# A nanobody against a Flavobacterium PIN domain nuclease

Target, a PIN domain nuclease from Flavobacterium sp., possibly one domain of the protein: MYLLDTNAIIDYLNNKLSSETNILMDNISIPQISIATRIELSILPNADEKQIEIINQYISYCTVFELTEDVVLKIIEIRKKYKIRDFDSIIAATALVHKLTLITSDKDFNNIRKLKIIAPNKL

Starting nanobody (VHH): QVQLVESGGGLVQAGGSLRLSCVVSGSVSSGNVMGWYRQAPGKQRELVAAIIGVGRTKYVDSVKGRFTISKDNAKKTVYLQMNSLKPEDTADYFCNLEFPWDSDSDVWGQGTQVTVSS

Predicted starting complex, target first:
């Protein structure tokens, strides 16, 4: 089970991923994202009308994980232990609470204990 | 290095059916936008049908209820089933693959001619 970050989704839609990662992504029947990723997809700078339509359609097929109390507590734990951006802490906490493998190219996640990561271009 | 190869065009009588196929070669995600466009002589190229990522479809009003776009990800093929064909559907039909964040990389097929006789 996978949690997708913003850049993995954009690269997938724009055919920037390896053929192995494209196959992985193609086989995800219901994409899963954190509330942080949901927000980031909706506020992409300089997106034109076509890009916004495609993003909104993709989001409509996603499961978006809410900020439940157990996710919030995990965010607090992560923010106390690691130097990490606010949105990244939400993503990591969501993946840890729901026991998901995070698909991301961002190496800042690599230091978080117990977090399983797949880099999209290293498959 | 992605290529699109259309097939299935031809001559058909009004009221008939044709199925167009577009085979995608190369390494490409199935999450992109694929579509069929057509261009009649002396007219602008127009969108006929599109399929977006996980299966959302769009159609121009003149073909709704008669044409169906679908894709087979295992065969890397996009289809356009054309039923109840009319002479005004006569055009060159082009398969298209869009990269929305890099439109300079969009890919077009060479086209397949559909002629509907009255």
């Amino acid at each position: 089970m996978y949690l997708l970050d913003t850049n993995a989704i954009i690269d997938y839609l724009n055919n920037k991923l390896s053929s192995e990662t494209n196959i992985l992504m193609d086989n995800i029947s219901i994409p899963q994202i954190s509330i942080a990723t949901r927000i980031e997809l909706s506020i992409l700078p300089n997106a034109d009308e076509k890009q916004i339509e495609i993003i909104n359609q993709y989001i409509s097929y996603c499961t978006v994980f809410e900020l439940t109390e157990d996710v919030v507590l995990k965010i607090i734990e992560i923010r106390k232990k690691y130097k990490i951006r606010d949105f990244d802490s939400i993503i990591a906490a969501t993946a840890l609470v729901h026991k998901l493998t995070l698909i991301t190219s961002d190496k800042d996640f690599n230091n978080i204990r117990k977090l399983k990561i797949i880099a999209p271009n290293k498959l | 290095q992605v290529q699109l190869v259309e097939s299935g065009g031809g001559l058909v009588q009004a009221g008939g059916s044709l199925r167009l196929s577009c085979v995608v070669s190369g390494s490409v995600s199935s999450g992109n936008v694929m579509g069929w466009y057509r261009q009649a002589p002396g007219k602008q190229r127009e969108l006929v049908a599109a399929i977006i990522g996980v299966g959302r479809t769009k159609y121009v009003d003149s073909v709704k209820g008669r044409f169906t776009i679908s894709k087979d990800n295992a065969k890397k093929t996009v289809y356009l089933q054309m039923n109840s064909l009319k002479p005004e559907d006569t055009a060159d039909y082009f398969c298209n693959l869009e990269f929305p964040w890099d439109s300079d990389s969009d890919v077009w097929g060479q086209g397949t001619q559909v002629t509907v006789s009255s």

The site examined here comprised two largely helical stretches of the target. One ran from Ile10 to Asp26 and was rich in polar side chains. The other, from Lys50 to Tyr61, set Ile54 and Ile55 among charged and amide groups.

Numbering is sequential along each chain, without an antibody scheme, and all replacements were in the binder. Every structure was predicted, and every outcome was computed from those models rather than measured.

## The CDR loops

Trial 1 made Ile52Leu+Asp102Glu, in CDR2 and CDR3. Neither old residue had assignable contacts, because the starting design could not be placed reliably on the target. Computed binding went down. The variant's position was also uncertain, leaving the loss unexplained.

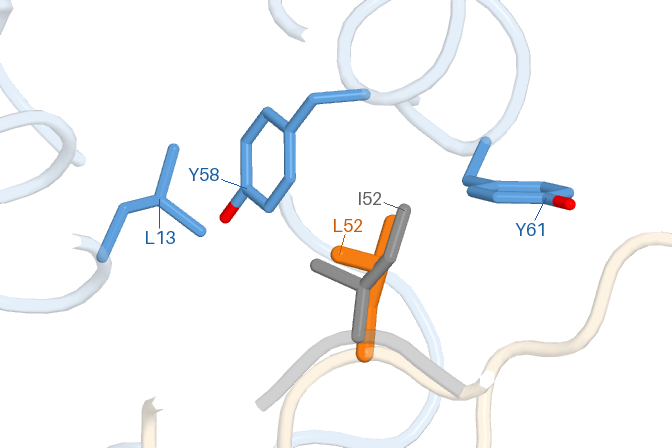
Ile52Leu near target Leu13, Tyr58 and Tyr61, with the old binder laid onto the new pose (old side chain gray, new orange, target residues blue). Each close-up shows one of several predicted models, with close polar atoms joined by dashes; the description keeps to bonds found in a majority of the models.

Trial 2 made Arg56Ser, shortening a charged CDR2 residue with no known partner. Predicted binding was about the same, and the nanobody still lacked a dependable placement.

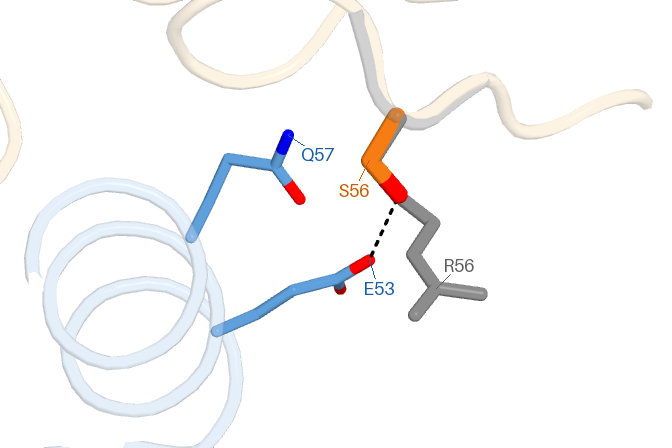
Arg56Ser near target Glu53 and Gln57, with the old binder laid onto the new pose.

Trial 3, Ser27Asp+Phe99Tyr, added a charge to CDR1 and a hydroxyl to CDR3, where contacts were likewise undefined. The pair was expected to reduce affinity. The model was too uncertain to show why.

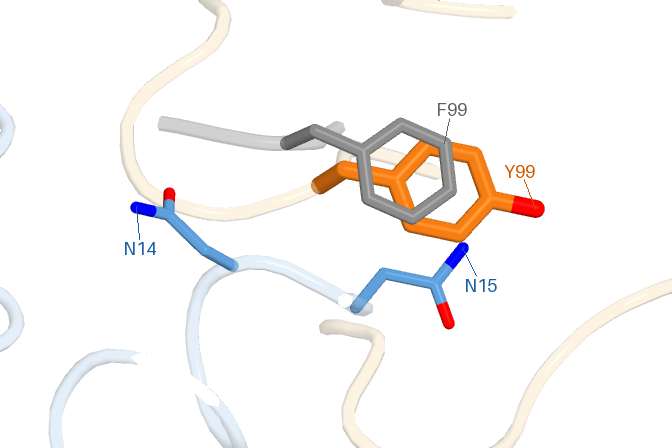
Phe99Tyr with target Asn14 and Asn15.

Trial 4 made Ile52Leu alone, moving a branch in the side chain. Computed binding held level and the pose remained unresolved. This suggested that the loss in trial 1 involved Asp102Glu.

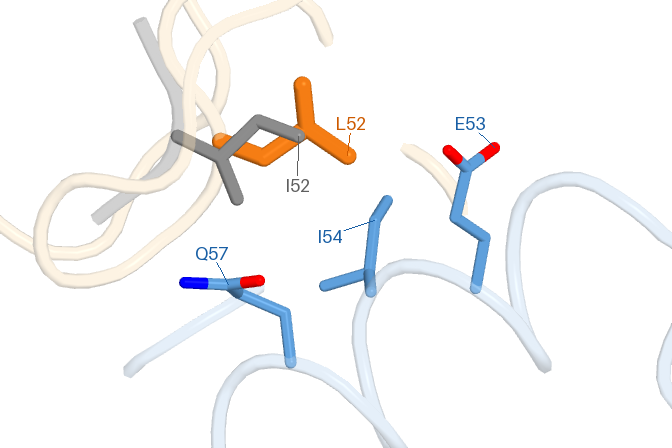
Ile52Leu with target Glu53, Ile54 and Gln57.

In trial 5, Ser27Leu+Ser30Trp exchanged two CDR1 serines of unknown role for bulky hydrophobic residues. Predicted binding hardly moved, and the added nonpolar surface did not settle the docking.

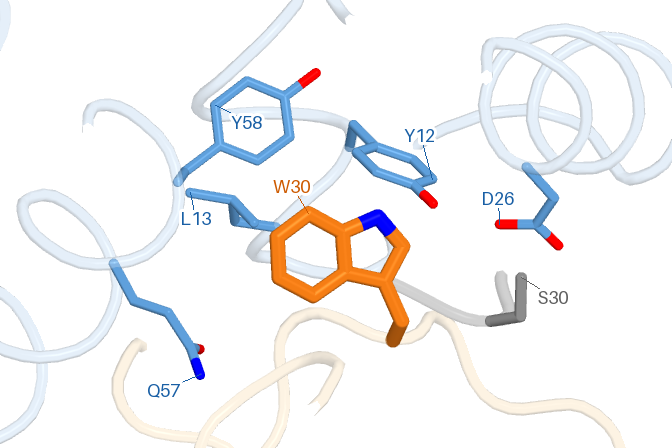
Ser30Trp with target Tyr12, Leu13, Asp26, Gln57 and Tyr58.

Trial 6, Trp101Asp+Asp102Ile, removed an aromatic ring from the unplaced CDR3 and shifted its acid by one position. Predicted binding was weaker. No trustworthy contacts emerged to assign the loss to either replacement.

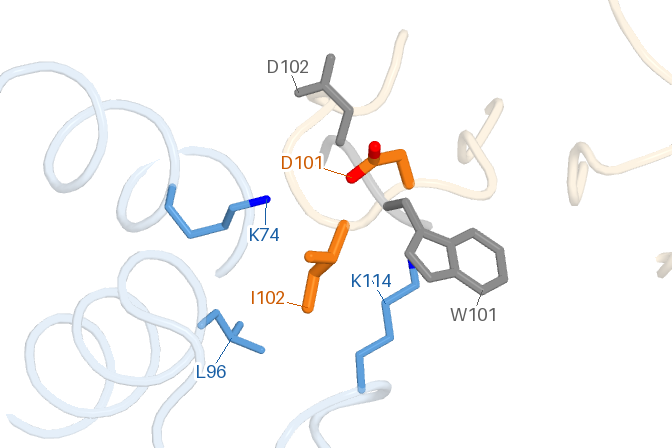
Trp101Asp+Asp102Ile near target Lys74, Leu96 and Lys114, with the old binder laid onto the new pose.

Trial 7 made Ser27Asp+Gly31Tyr in CDR1, again with no established contacts. Computed binding was essentially unchanged and the orientation doubtful. The starting design remained the running best.

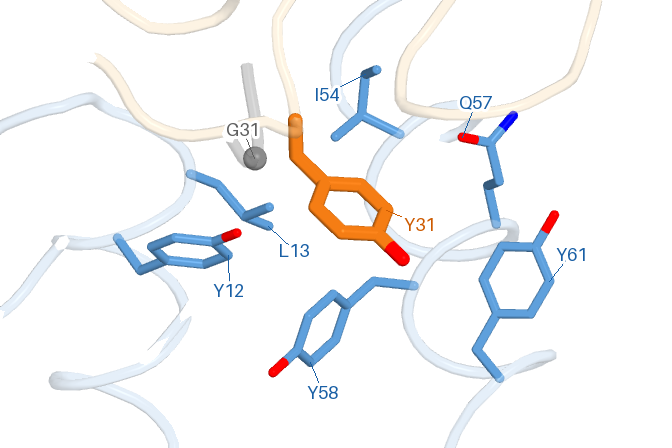
Gly31Tyr with target Tyr12, Leu13, Ile54, Gln57, Tyr58 and Tyr61.

Trial 8 made Asn32Val+Arg56His, at CDR1 and CDR2 positions whose partners were unknown. Computed binding went up sharply, and this became the running best. In a now defined pose, Val32 rested against target Asn15 and His56 against target Gln57. A small nonpolar group and a flat ring may have fitted these amides better than asparagine and a long, flexible arginine, but neither replacement could be credited alone.

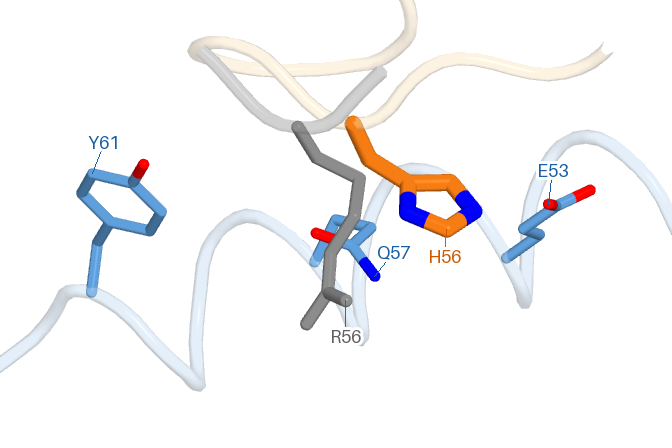
Arg56His with target Glu53, Gln57 and Tyr61.

## CDR1 and CDR3 along target Ile10 to Asp26

Trial 9 made Gly31Trp, where the glycine had only grazed target Tyr12 and Leu13. Predicted binding stayed about level. The tryptophan lay against both and reached target Gln57, Tyr58 and Tyr61, while binder Ser29 lost its packing with target Asn22. There was evidently room for a ring, though disturbing the loop may have cancelled any benefit. Gly31 was kept.

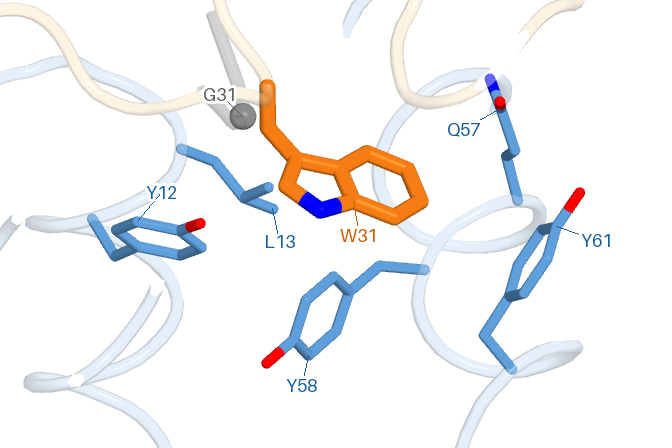
Gly31Trp with target Tyr12, Leu13, Gln57, Tyr58 and Tyr61.

Trial 10, Val32Phe, enlarged the residue touching target Asn15. It was expected to reduce affinity greatly, and the binder could no longer be placed reliably. The ring was probably too large for a space that accommodated valine.

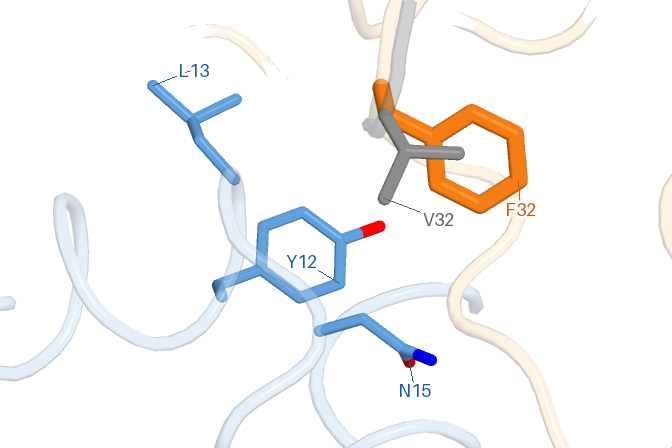
Val32Phe with target Tyr12, Leu13 and Asn15.

Trial 11 made Ser27Thr+Ser30Asn. Ser27 had hydrogen-bonded to target Asn22, with a backbone bond to target Asn15, and Ser30 had engaged target Asp26 through both backbone and side chain. Computed binding barely changed, so the running best stood. The backbone bonds survived, but the side-chain bonds gave way to packing, Thr27 against target Ser19 and Asn30 against target Asp26.

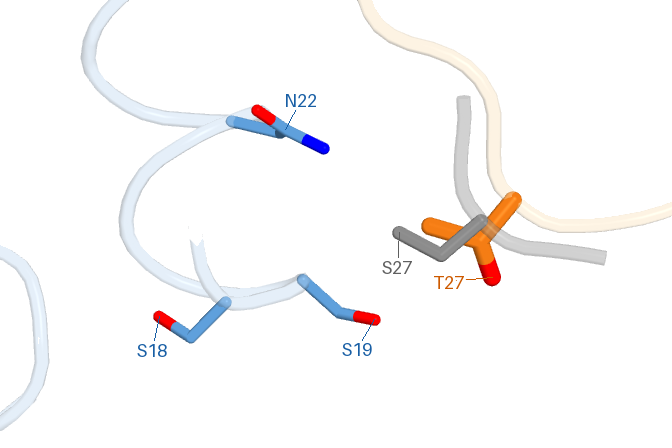
Ser27Thr with target Ser18, Ser19 and Asn22.

Trial 12 made Pro100Thr+Ser105Gln. Pro100 had leaned on target Ile54 and formed a backbone hydrogen bond to target Gln51, whereas Ser105 had no consistent partner. Predicted binding was much weaker, and the pose became uncertain. Losing proline's restraint on CDR3 was a plausible cause, although the replacements were not tested separately.

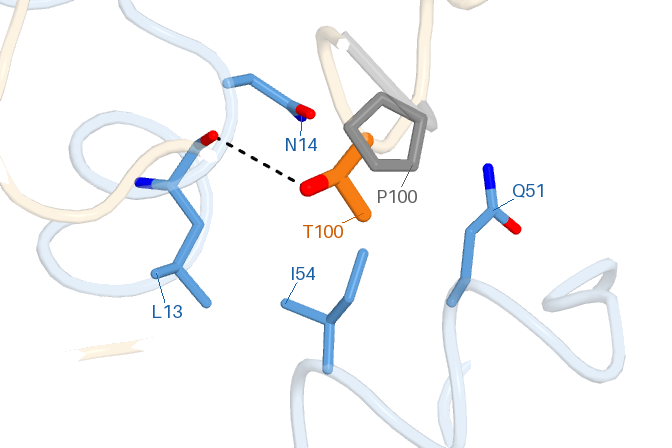
Pro100Thr with target Leu13, Asn14, Gln51 and Ile54.

Trial 13 made Ser27Tyr+Trp101Arg. Ser27 had bonded to target Asn15 and Asn22, and Trp101 had sat among target Ile10, Asn14, Gln51 and Ile55, with a backbone hydrogen bond to that Asn14. Computed binding went down steeply, leaving no reliable placement. Arginine probably suited that partly hydrophobic pocket poorly, but tyrosine could also have crowded CDR1.

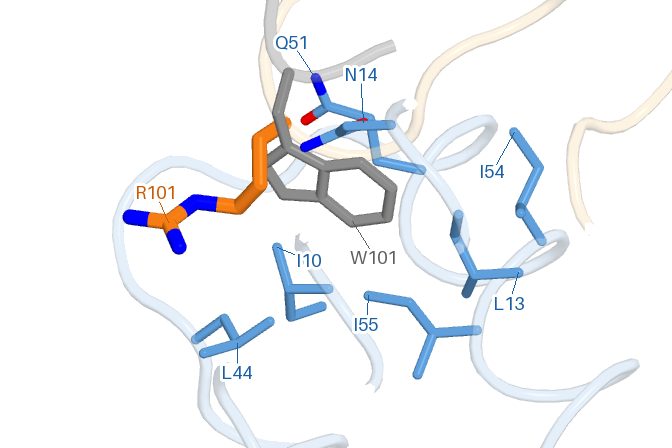
Trp101Arg with target Ile10, Leu13, Asn14, Leu44, Gln51, Ile54 and Ile55.

Trial 14 made Ser30Asn alone, at the serine hydrogen-bonded to target Asp26. Predicted binding was stronger, and Asn30 joined the running best. It kept the backbone bond and packed against target Asp26 in place of the side-chain bond. The larger amide may have covered that residue better. By comparison, Ser27Thr appeared to have offset this gain in trial 11.

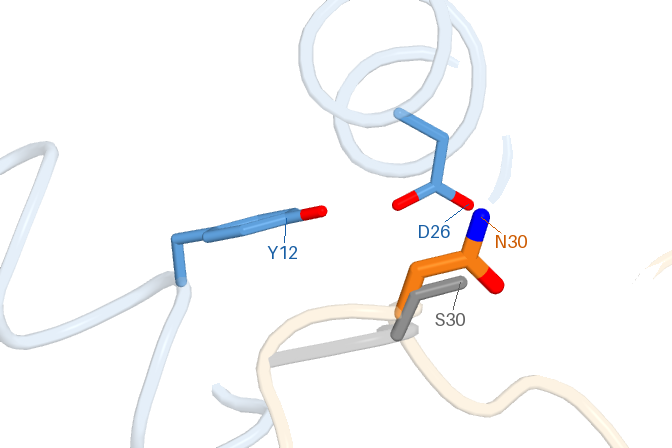
Ser30Asn with target Tyr12 and Asp26.

## CDR2 at the target's Glu53 to Tyr61 helix, and neighbouring CDR3

Trial 15, His56Ser, removed the ring lying against target Gln57. Computed binding went down by a wide margin, even though Ser56 formed backbone and side-chain hydrogen bonds with target Tyr61. These apparently could not replace the ring's packing. Serine had also offered no gain over arginine in trial 2, when there was no defined pose to lose.

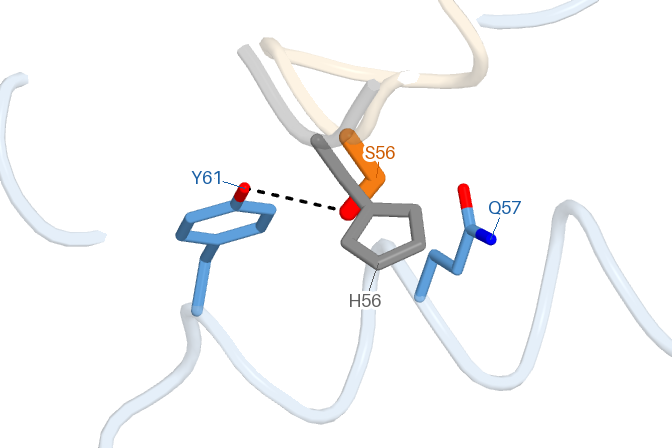
His56Ser with target Gln57 and Tyr61.

Trial 16 made His56Ser+Lys58Asn, changing the same histidine and a lysine that had packed and formed a salt bridge with target Glu53. The pair was expected to reduce affinity, and neither replacement was kept. Ser56 packed and hydrogen-bonded with target Gln57 and Tyr61, while Asn58 hydrogen-bonded to target Glu53. The loss was smaller than with His56Ser alone, so the shorter Asn58 may have let the serine sit closer to the helix.

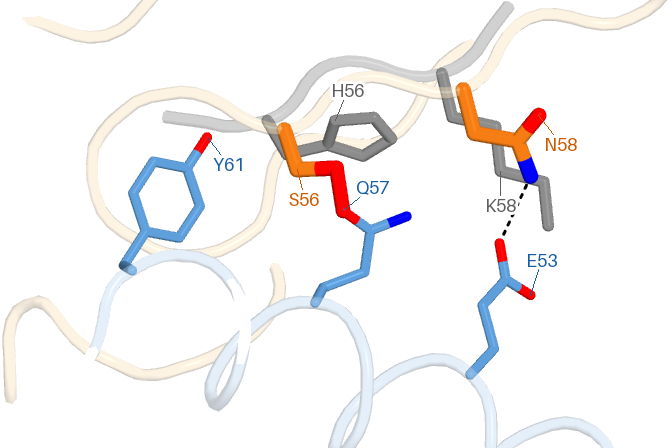
His56Ser+Lys58Asn with target Glu53, Gln57 and Tyr61.

Trial 17 made Ala50Lys+Phe99Leu. Ala50 had no lasting target contact, and Phe99 had lain against target Asn14 and Asn15. This pair was expected to enhance affinity and became the running best. Binder Lys50 only brushed target Glu53, and Leu99 retained the contact with target Asn14, to which binder Asp102 gained a hydrogen bond. Binder Ser27, bonded to target Ser19 in the preceding best, now packed against it and bonded to target Asn22. Charge attraction from the lysine or closer seating around the smaller leucine could have contributed, but the trial did not distinguish them.

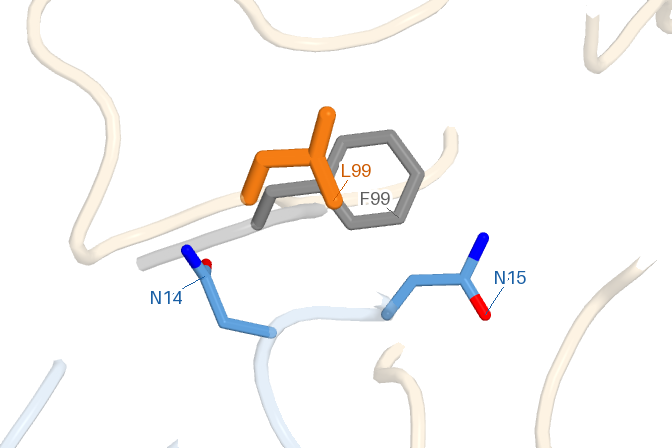
Phe99Leu with target Asn14 and Asn15.

## The whole interface

The overall best carried Ser30Asn+Asn32Val+Ala50Lys+Arg56His+Phe99Leu. Its interface was confidently modelled, and its predicted binding was far stronger than the starting design's.

Final sequence: QVQLVESGGGLVQAGGSLRLSCVVSGSVSNGVVMGWYRQAPGKQRELVAKIIGVGHTKYVDSVKGRFTISKDNAKKTVYLQMNSLKPEDTADYFCNLELPWDSDSDVWGQGTQVTVSS

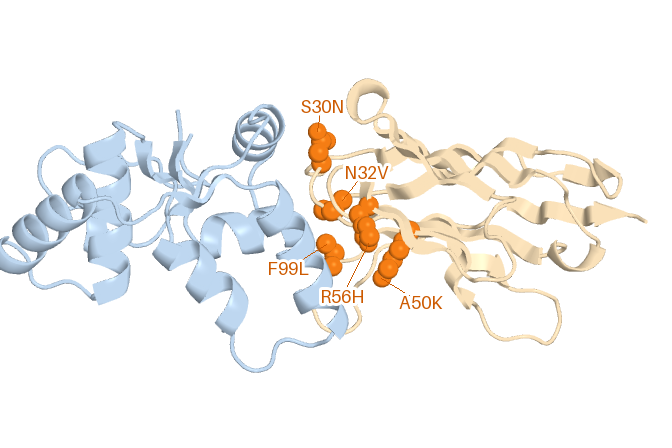
The final complex, with the target pale blue, the binder pale orange and the side chains that differ from the start as orange spheres.

In CDR1, the predictions favored modest side chains: serine at 27 by target Ser19 and Asn22, asparagine at 30 on target Asp26, and valine at 32 on target Asn15. In CDR2 they favored histidine at 56 against target Gln57. Binder Ile52, Val54 and Lys58 lined the same helix, although the lysine's salt bridge was never shown to be necessary.

In CDR3, the favored model placed Pro100 on target Ile54, Trp101 against target Ile10 and Ile55, and Asp102 in a salt bridge with target Lys16. These positions were changed only in paired replacements, as were binder positions 50 and 99, so their individual importance remained an inference.

The predictions argued against phenylalanine at 32 and serine at 56, and for caution in altering binder residues 100 to 102. Overall they favored compact side chains that fitted this amide-rich surface, since extra contact from tryptophan at 31 brought no computed gain.